Client: The surface in question is a mostly helical face of the target, where leucines and phenylalanines sit among arginines and a few acidic residues. The target is an antibiotic biosynthesis monooxygenase from Pseudomonas, perhaps one domain of it, and the binder is an 86-residue minibinder.
Target sequence: MIIPSAYCSTDADQPETPTHFALLIDIEVAPAQQPDIAERLGRYLEQLRELFHQAPGYLGAELRASEDGRHLLGCVHWRSREDWETTWDCGATRSELFSDSLLRLGARSIHFDSFLVAERLA
Starting binder sequence: ELIITEKELRELAKEQGMSEKNFEEFIDLFKNSKYFKVVDGKVIISDAVIGPKGKPIPLPILFPDGIAWLSVSKDGVAIIYAPLNN

A model of the two together, with the target as the first chain:
Amino acid sequence: MIIPSAYCSTDADQPETPTHFALLIDIEVAPAQQPDIAERLGRYLEQLRELFHQAPGYLGAELRASEDGRHLLGCVHWRSREDWETTWDCGATRSELFSDSLLRLGARSIHFDSFLVAERLA
Amino acid sequence: ELIITEKELRELAKEQGMSEKNFEEFIDLFKNSKYFKVVDGKVIISDAVIGPKGKPIPLPILFPDGIAWLSVSKDGVAIIYAPLNN
């Protein structure tokens, strides 16, 4: 029985693990508002990175703007749901204020979803 | 529950450089939340916002000119205001 092979795979921190946890934030906007709200969300994600860069399991975030100007898609990646829940003790209540402040900035709707990233698909 | 007066909360926000306009929006957000109540000059904060593990997690609130980070614990409330380039 050899433990070293399991050892080595975990030490390498390879991105080939079957799952990691991701939060999706889909923000519907008017096209005239998309650049302004995108800038604010970009700054929010930078500050979030500063808060979480030492949090266990935080893997990063990105923000994408749709070509039609009607959506901003934020995605925040964690090693596992447990790591996210440990960091955000009660995240649902905290999301309410964030969403309401976005709506006041002109967002038309906010939808949250979560998923496990199992494989890369073409 | 945690209770803090609007006056105390306004003083905390003012110390951080939050504008009076942003503070009024801040309070109005609380009035529309099921986890906060604003009654008779007091802000009543649900235990659901106070993490059961005792470690406060900052709540981000976006404004046109900055981001407020609200931290709530059993010991009280803290605010950090980070302006966005002005």
How does the starting binder cover that face?

Consultant: Mainly with helix 2, the loop after it, and strands 4 and 5. On helix 2, binder D28 forms a salt bridge with target R104, L29 packs against D100, S101 and R104, and F30 meets L97. In the loop, S33 hydrogen-bonds to E96. On strand 4, I61 reaches L97 and L62 lies against F98, L102 and L105. On strand 5, W69 covers Y44, Q47 and L51. All of this, structures and binding effects alike, comes from computer models, and experiments might show something else.

Client: The starting binder is the first template, then. Step one combines K53R and I67Q. K53, in a loop, has no steady target contact, while I67, on strand 5, packs on target Y44. With both substitutions, would the binder be expected to hold the target more firmly?

Consultant: No, about as firmly as before, by prediction, so the template stays as it is. Q67 trades the packing on Y44 for hydrogen bonds to target R40 and Q47, and the backbone of neighbouring G66 also bonds to R40. R53 only grazes T86. The new polar contacts probably offset the lost hydrophobic one.

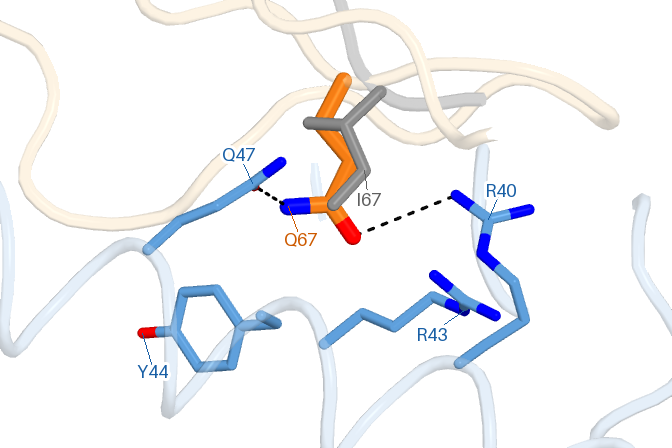
Close-up of I67Q, with the old side chain gray, the new one orange, and target residues R40, R43, Y44 and Q47 blue. These views use one predicted model apiece and draw its polar contacts as dashes; the text goes by what most predictions agree on, which may be fewer bonds.

Client: Step two pairs P52A with I67Y. P52 is a loop residue without steady target contact, and I67 again starts out packed on Y44. Is this variant predicted to bind worse than the template?

Consultant: Yes, worse, and neither substitution is kept. Y67 packs on target Q47 and hydrogen-bonds to it, but its packing on Y44 is gone. A52 still touches nothing steadily. Perhaps the single new partner doesn't repay the loss of Y44, whereas Q67 had gained two.

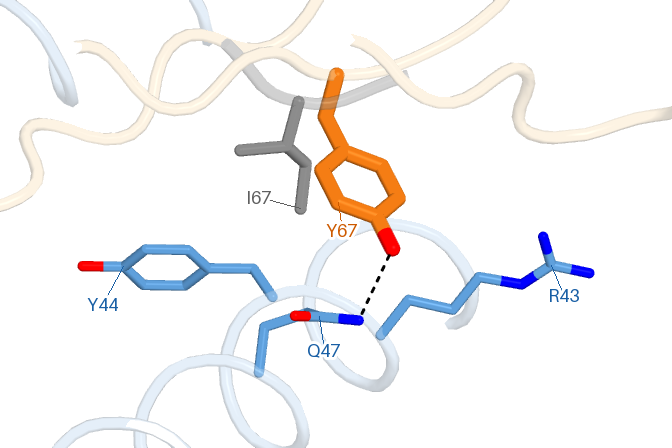
Close-up of I67Y beside target residues R43, Y44 and Q47.

Client: Step three is S33L with P64Y. S33, in the loop after helix 2, hydrogen-bonds to target E96. P64, in the loop between strands 4 and 5, packs on L105, and its backbone bonds to R40. Do these compromise the predicted recognition of the target?

Consultant: Yes, recognition is predicted to suffer, and the template is unchanged. The model gives no trustworthy placement for either new side chain, so their contacts can't be read. One likely cost is that leucine cannot make the side-chain hydrogen bond that serine offers E96.

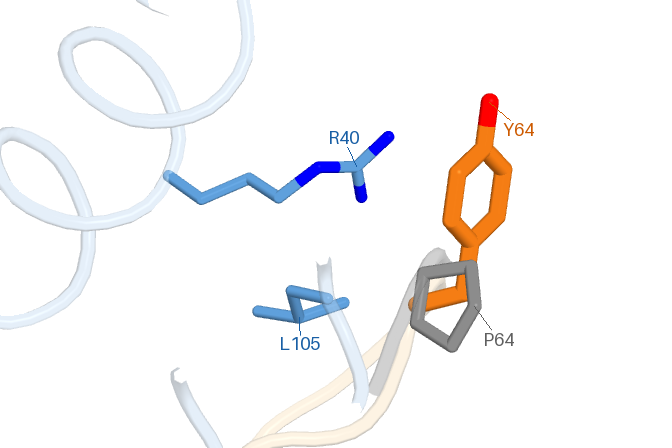
Close-up of P64Y beside target residues R40 and L105.

Client: Step four makes four substitutions: F30L, P58L, P64A and I80K. F30, on helix 2, packs on target L97. P58, on strand 4, lightly brushes W88. P64 has the contacts just described, and I80, on strand 6, has no steady one. Does the combination hurt predicted binding?

Consultant: No, it helps, and by a large predicted margin. All four carry forward into a new template. L30 still packs on L97, and the backbone of A64 still bonds to R40, though the packing on L105 is lost. L58 and K80 show no steady target contact. These contacts don't explain so large a gain, and nothing here separates the four.

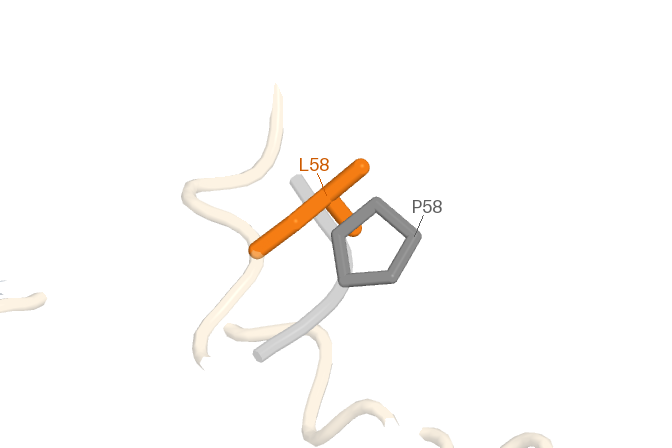
Close-up of P58L, with no target residue near enough to be drawn.

Client: On that new template, step five is L62S with I67K. L62, on strand 4, now packs on target Y44, L102 and L105, with a backbone hydrogen bond to S101. I67 packs on Y44 and Q47. Would the binder be expected to hold on more firmly?

Consultant: No, far less firmly, according to the prediction, and both substitutions are dropped. Neither new side chain has a pose worth relying on. The plausible problem is polarity: serine and lysine replace two hydrophobic side chains that had been packed against the target.

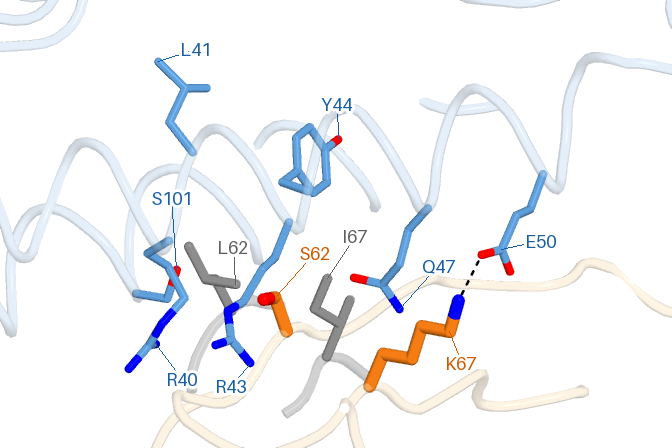
Close-up of L62S and I67K beside target residues R40, L41, R43, Y44, Q47, E50 and S101.

Client: Step six is K34L, L59A, I61Y and A64L. K34, in the loop after helix 2, only skims target E96. L59 and I61, both on strand 4, pack on L97. A64 offers its backbone bond to R40. Is this variant predicted to be worse than the template?

Consultant: Yes, far worse, so the template stands. The model is unsure where any of the four new side chains goes. Changing size at both L59 and I61, one smaller and one larger, may upset the packing around L97, but the four can't be told apart.

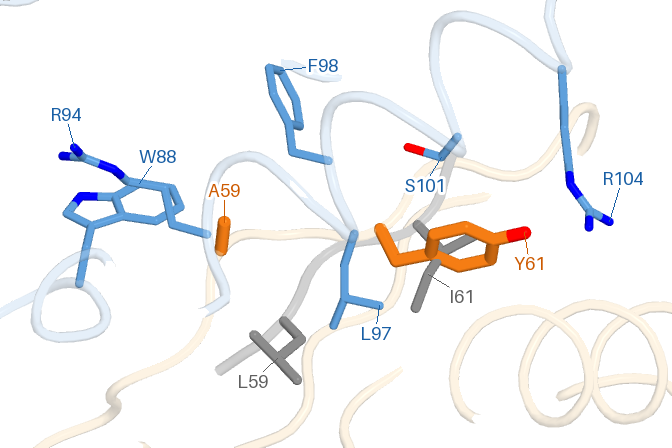
Close-up of L59A and I61Y beside target residues W88, R94, L97, F98, S101 and R104.

Client: Step seven is D28V, F63D, A64L and N85Q. D28, on helix 2, has only light contact with target R104 in this template. F63, on strand 4, lightly touches L105. The backbones of A64 and N85 bond to R40 and R43. Is predicted recognition compromised?

Consultant: Yes, it is compromised, and nothing carries over. D63 does gain a salt bridge with R104 and packs on S101, R104 and L105. V28 and L64 lose steady contact, and Q85 just grazes R43, although the backbones of L62 and P83 pick up bonds to R40 and R43. Meanwhile L29 loses D100 and S101, and L30 loses L97. The new charge pair probably doesn't make up for that lost helix 2 packing.

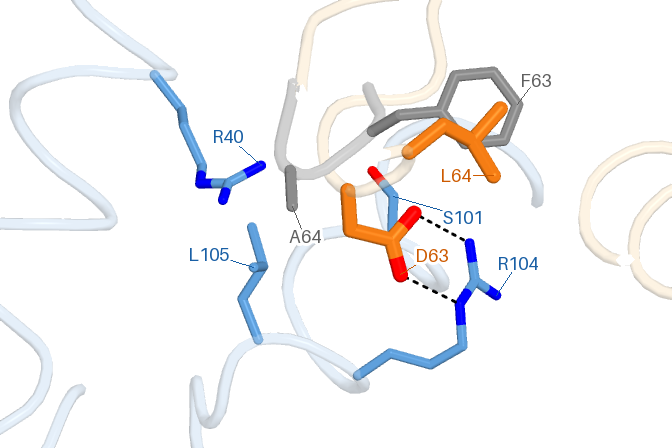
Close-up of F63D and A64L beside target residues R40, S101, R104 and L105.

Client: Step eight is L29Q, F63V, I67V and A82S. L29 packs on target D100, S101 and R104, and I67 on Y44 and Q47. F63 has its slight contact with L105, and A82, on strand 6, a slight one with Q47. Does this hurt predicted binding?

Consultant: Yes, it hurts badly in the prediction, and the template is kept. None of the four new side chains is placed with confidence. Swapping hydrophobic L29 for polar glutamine is a likely contributor, but the trimmed F63 and I67 could matter as well.

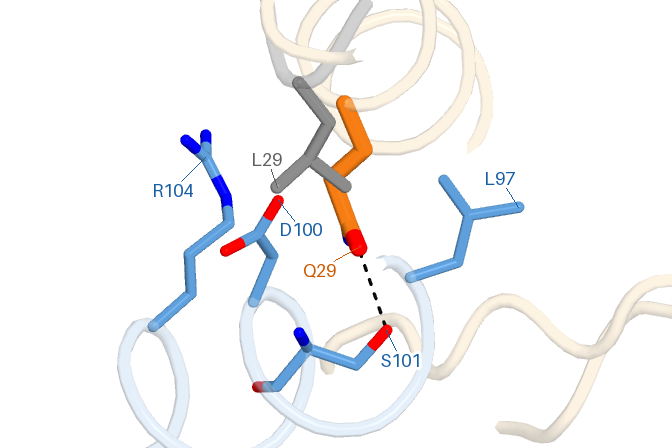
Close-up of L29Q beside target residues L97, D100, S101 and R104.

Client: Step nine is R10K with S46P. R10, on helix 1, and S46, in a loop, both lack steady target contacts. Would the binder be expected to hold the target more firmly?

Consultant: Yes, more firmly, by prediction, and both substitutions join the template. P46 lightly touches target T93, while K10 stays clear. Nearby, Y35 gains packing on A92, and A48 packs on T93 with a backbone bond to R94. L59 loses its packing on L97. Proline is a rigid residue, so it may steady this loop, though the two substitutions aren't tested apart.

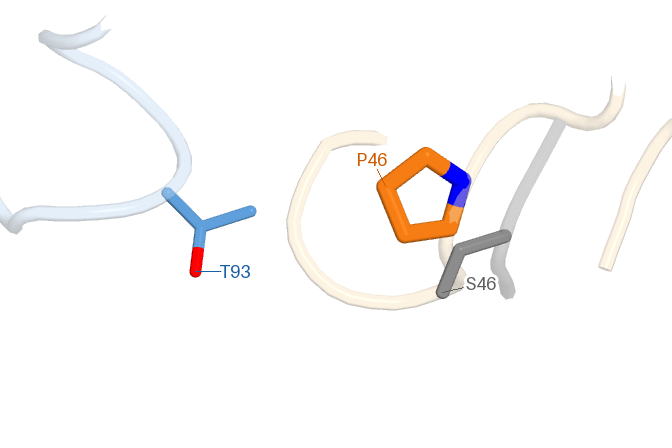
Close-up of S46P beside target residue T93.

Client: Step ten is F36I, L62H, K80R and A82L. F36, in the loop after helix 2, packs on target L97. L62 packs on F98 and L102 and keeps its backbone bond to S101. K80 now packs on L51, and A82 barely reaches Q47. Is this predicted to bind worse than the template?

Consultant: Yes, far worse, and the template doesn't change. No dependable pose emerges for the new side chains. Histidine is more polar than leucine and probably suits the F98 and L102 patch poorly, but the other three may share the blame.

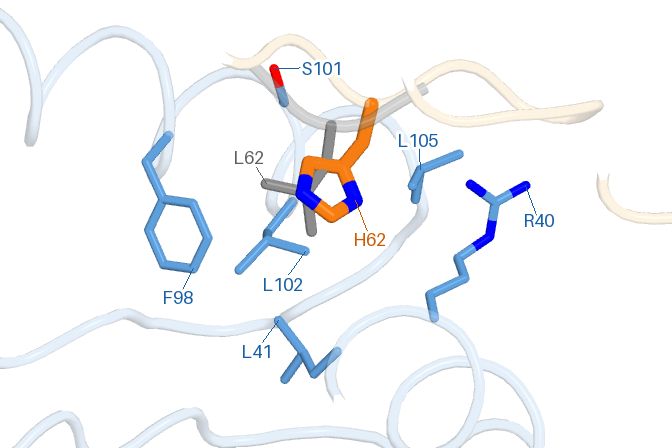
Close-up of L62H beside target residues R40, L41, F98, S101, L102 and L105.

Client: Step eleven is F63K, W69D, L70D and A82S. W69, on strand 5, packs on target Y44, L48 and L51 and hydrogen-bonds to Q47. F63 lightly touches R40 and L105, L70 lightly touches L97, and A82 does the same with Q47. Is predicted recognition compromised?

Consultant: Yes, severely, and all four are discarded. The modelled positions of the new residues are too uncertain to interpret. Replacing a large aromatic side chain with a small charged one at W69 likely removes much of the packing there, though its share can't be isolated.

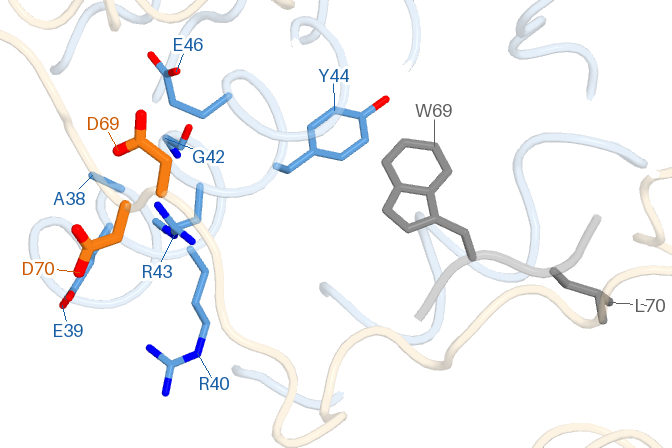
Close-up of W69D and L70D, with the variant laid onto the earlier design's pose, beside target residues A38, E39, R40, G42, R43, Y44 and E46.

Client: Step twelve is F26M with L62F. F26, on helix 2, makes slight contact with target L97. L62 packs on F98 and L102, with its backbone bonded to S101. Does this pair hurt predicted binding?

Consultant: No, it is predicted to help, and both substitutions enter the template. F62 packs on target R40, L41, Y44, F98, S101 and L102 and keeps the backbone bond. L59 regains L97, A82 packs on Q47, and the backbone of P83 bonds to R43. On the other side, M26 loses its light contact, I67 its packing on Q47, and W69 its hydrogen bond to Q47. Phenylalanine's larger side chain probably accounts for the wider contact at position 62.

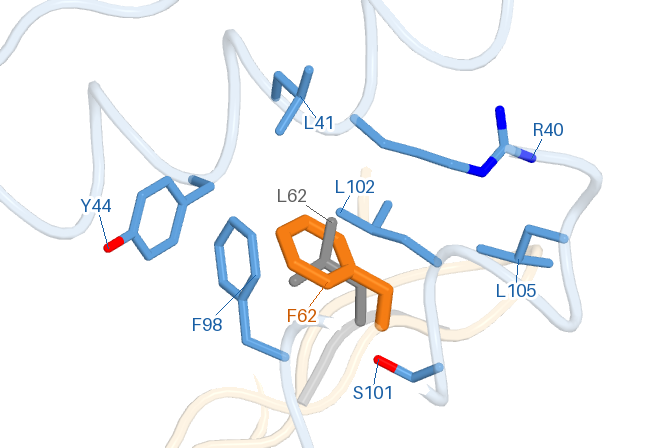
Close-up of L62F beside target residues R40, L41, Y44, F98, S101, L102 and L105.

Client: Step thirteen is E25Q with D28Q, both on helix 2. E25 brushes target R104, and D28 packs on it and forms a salt bridge with it. Would the binder be expected to hold on more firmly?

Consultant: No, about as firmly as before, in the model's estimate, so the template keeps E25 and D28. Q28 has no steady contact and the salt bridge is gone, but Q25 now packs on R104. That replacement contact may offset the loss.

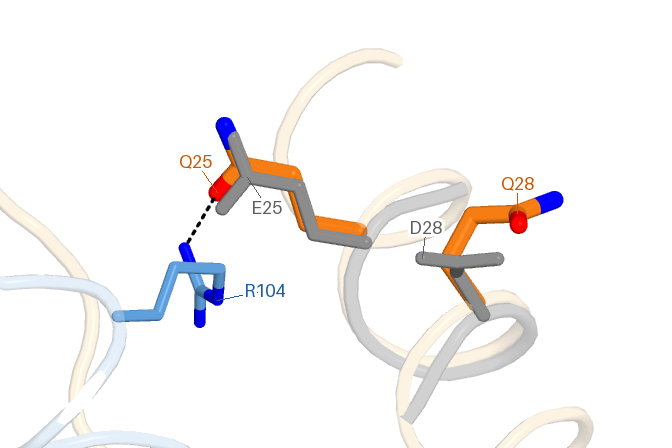
Close-up of D28Q and E25Q beside target residue R104.

Client: Step fourteen is I57G with F62Y, both on strand 4. I57 packs on target R94, and F62 has the broad set of contacts it brought in. Is this variant predicted to be worse than the template?

Consultant: Yes, far worse, and neither is kept. G57 barely meets R94. Y62 holds R40, F98, S101, L102 and the backbone bond, but loses L41 and Y44, and A82 loses Q47. Glycine has no side chain to pack with, which may be part of the cost. Tyrosine's share remains unclear.

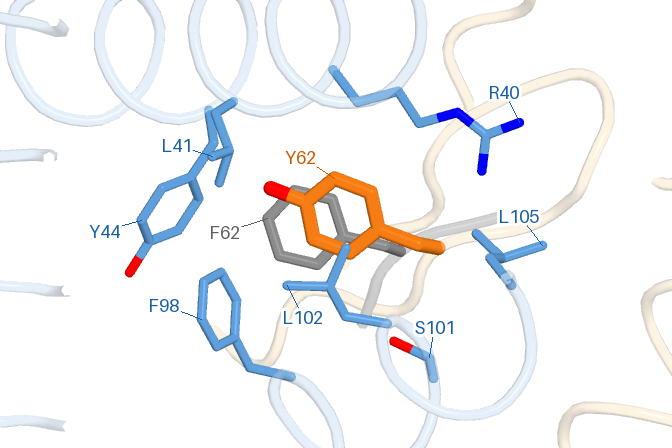
Close-up of F62Y beside target residues R40, L41, Y44, F98, S101, L102 and L105.

Client: Step fifteen is F62L with Y81W. F62 has the same contacts as before, and Y81, on strand 6, has no steady one. Is predicted recognition compromised?

Consultant: No, it is essentially unaffected, and the template stays put. L62 packs on target R40, F98 and L102 and keeps the backbone bond to S101, while W81 touches nothing steadily. L59 loses its packing on L97. Leucine is also hydrophobic, so it may preserve enough of this contact. The result leaves open how much phenylalanine itself contributes.

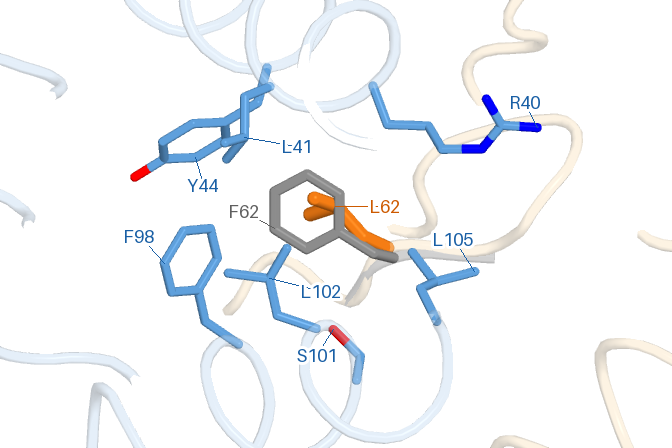
Close-up of F62L beside target residues R40, L41, Y44, F98, S101, L102 and L105.

Client: Step sixteen is L29Y with Y35H. L29 packs on target D100, S101 and R104. Y35, in the loop after helix 2, packs on A92, T93 and E96. Does this hurt predicted binding?

Consultant: Yes, the predicted damage is large, and the template is retained. Y29 keeps only R104. H35 packs on T93 and L97 and hydrogen-bonds to E96. Elsewhere, D28 loses its packing on R104, L30 its packing on L97, and A48 its backbone bond to R94. Tyrosine's extra bulk may fit poorly where leucine sat.

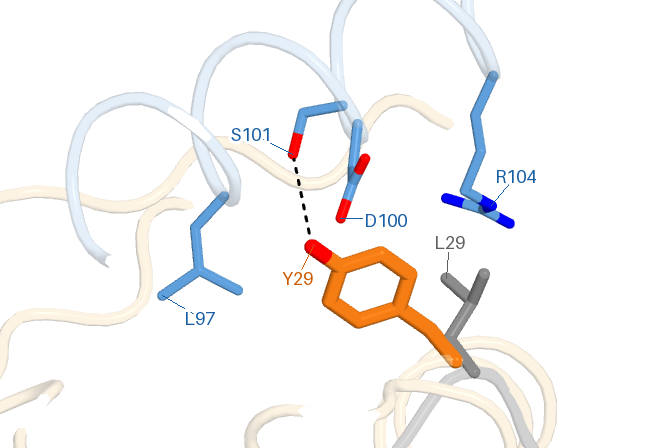
Close-up of L29Y, with the old binder laid onto the new pose, beside target residues L97, D100, S101 and R104.

Client: Step seventeen is L29N, F63K, A64D and L70V. L29 has the contacts just listed, F63 lightly touches target R40 and L105, the backbone of A64 bonds to R40, and L70 has no steady contact. Would the binder be expected to hold more firmly?

Consultant: No, far less firmly, by prediction, and all four are rejected. None of the new residues settles into a pose that can be trusted. Asparagine is smaller and more polar than leucine, a probable handicap at position 29, but the step doesn't isolate it.

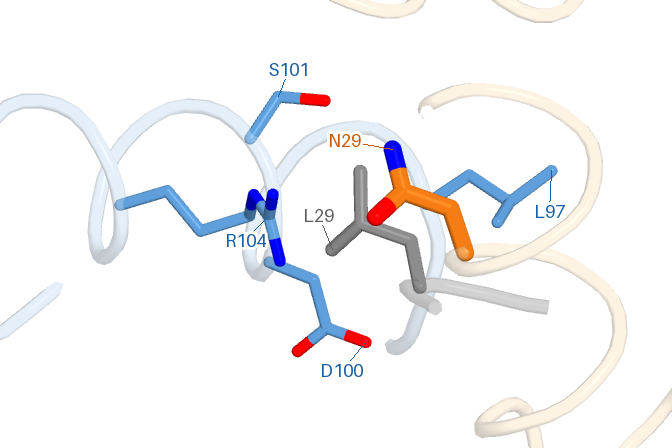
Close-up of L29N beside target residues L97, D100, S101 and R104.

Client: Step eighteen is F62Y, F63W, A64R and K80F. F62 has its broad packing and backbone bond, F63 its light touch on target R40 and L105, and A64 its backbone bond to R40. K80 has no steady contact in this template. Is the variant predicted to be worse?

Consultant: Yes, far worse, and the template is unchanged. The new side chains can't be placed reliably. A64R puts a second positive charge near target R40, so repulsion is one possible cause among several.

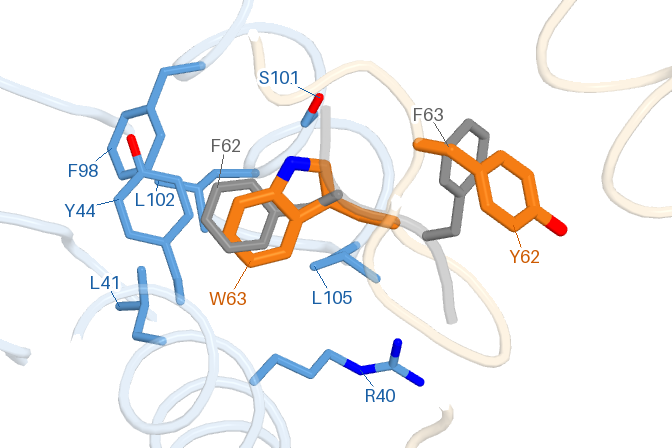
Close-up of F63W and F62Y beside target residues R40, L41, Y44, F98, S101, L102 and L105.

Client: Step nineteen is S33R with L58Y. S33 hydrogen-bonds to target E96, and L58, on strand 4, now packs on L51. Is predicted recognition compromised?

Consultant: Yes, it is compromised, and neither is carried forward. R33 packs on E96 and L97 and forms salt bridges with E96 and D100, while Y58 still packs on L51. But K34 loses its backbone bond to E96, Y35 loses A92, and A48 loses T93. The added charge pairs probably don't cover those losses.

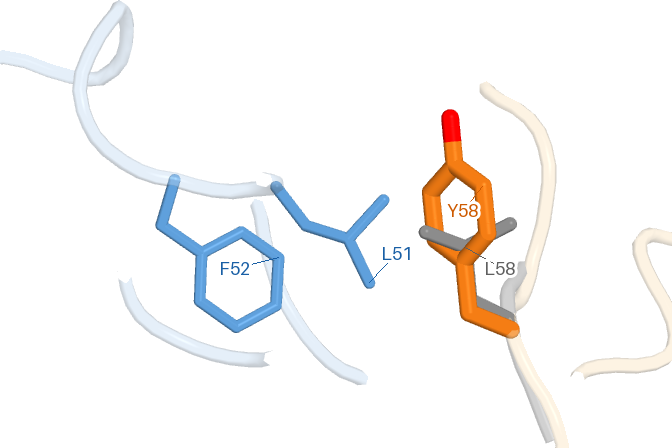
Close-up of L58Y beside target residues L51 and F52.

Client: Which design ends up as the overall best?

Consultant: The template from step twelve, predicted to bind far better than the starting binder. It carries R10K, F26M, F30L, S46P, P58L, L62F, P64A and I80K.
Final binder sequence: ELIITEKELKELAKEQGMSEKNFEEMIDLLKNSKYFKVVDGKVIIPDAVIGPKGKPILLPIFFADGIAWLSVSKDGVAIKYAPLNN

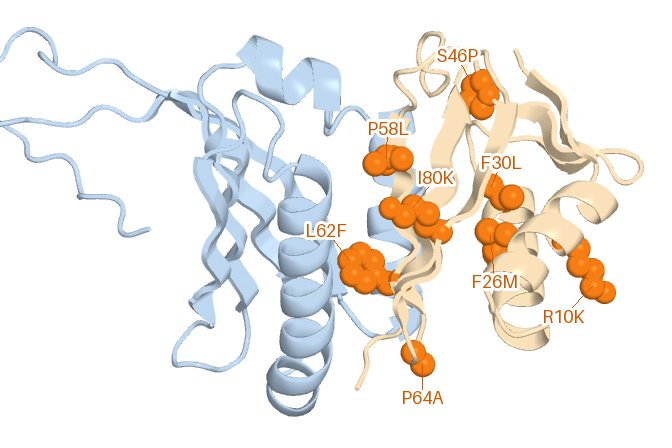
The whole final complex, with the target pale blue, the binder pale orange, and the side chains that differ from the start shown as orange spheres.

Client: What does this target want from a binder?

Consultant: The predictions favor a hydrophobic strand 4. Position 62 does well with phenylalanine or leucine against target F98 and L102, while serine, histidine and tyrosine appear only in combinations that fare far worse. I57, L59 and I61 cover R94 and L97, and every step that alters them loses badly, always alongside other substitutions.

On helix 2, leucine is the favored residue at position 29: glutamine, tyrosine and asparagine all sit in heavily losing combinations. D28 pairs with target R104, yet that salt bridge looks replaceable when Q25 takes up the contact. In the following loop, S33 suits E96 better than leucine or arginine does in the pairs tried.

On strand 5, W69 offers broad aromatic packing over Y44, Q47 and L51. Position 67 accepts isoleucine or glutamine, while tyrosine, lysine and valine occur only in losing sets. At position 64, small alanine keeps the backbone bond to R40, and larger or charged replacements all fall in losing combinations.

What to avoid, then, is putting polar or charged side chains into the hydrophobic contacts, or buying a new salt bridge at the expense of packing nearby, as F63D and S33R seem to do. Most of these steps mix several substitutions, so single-residue blame remains tentative.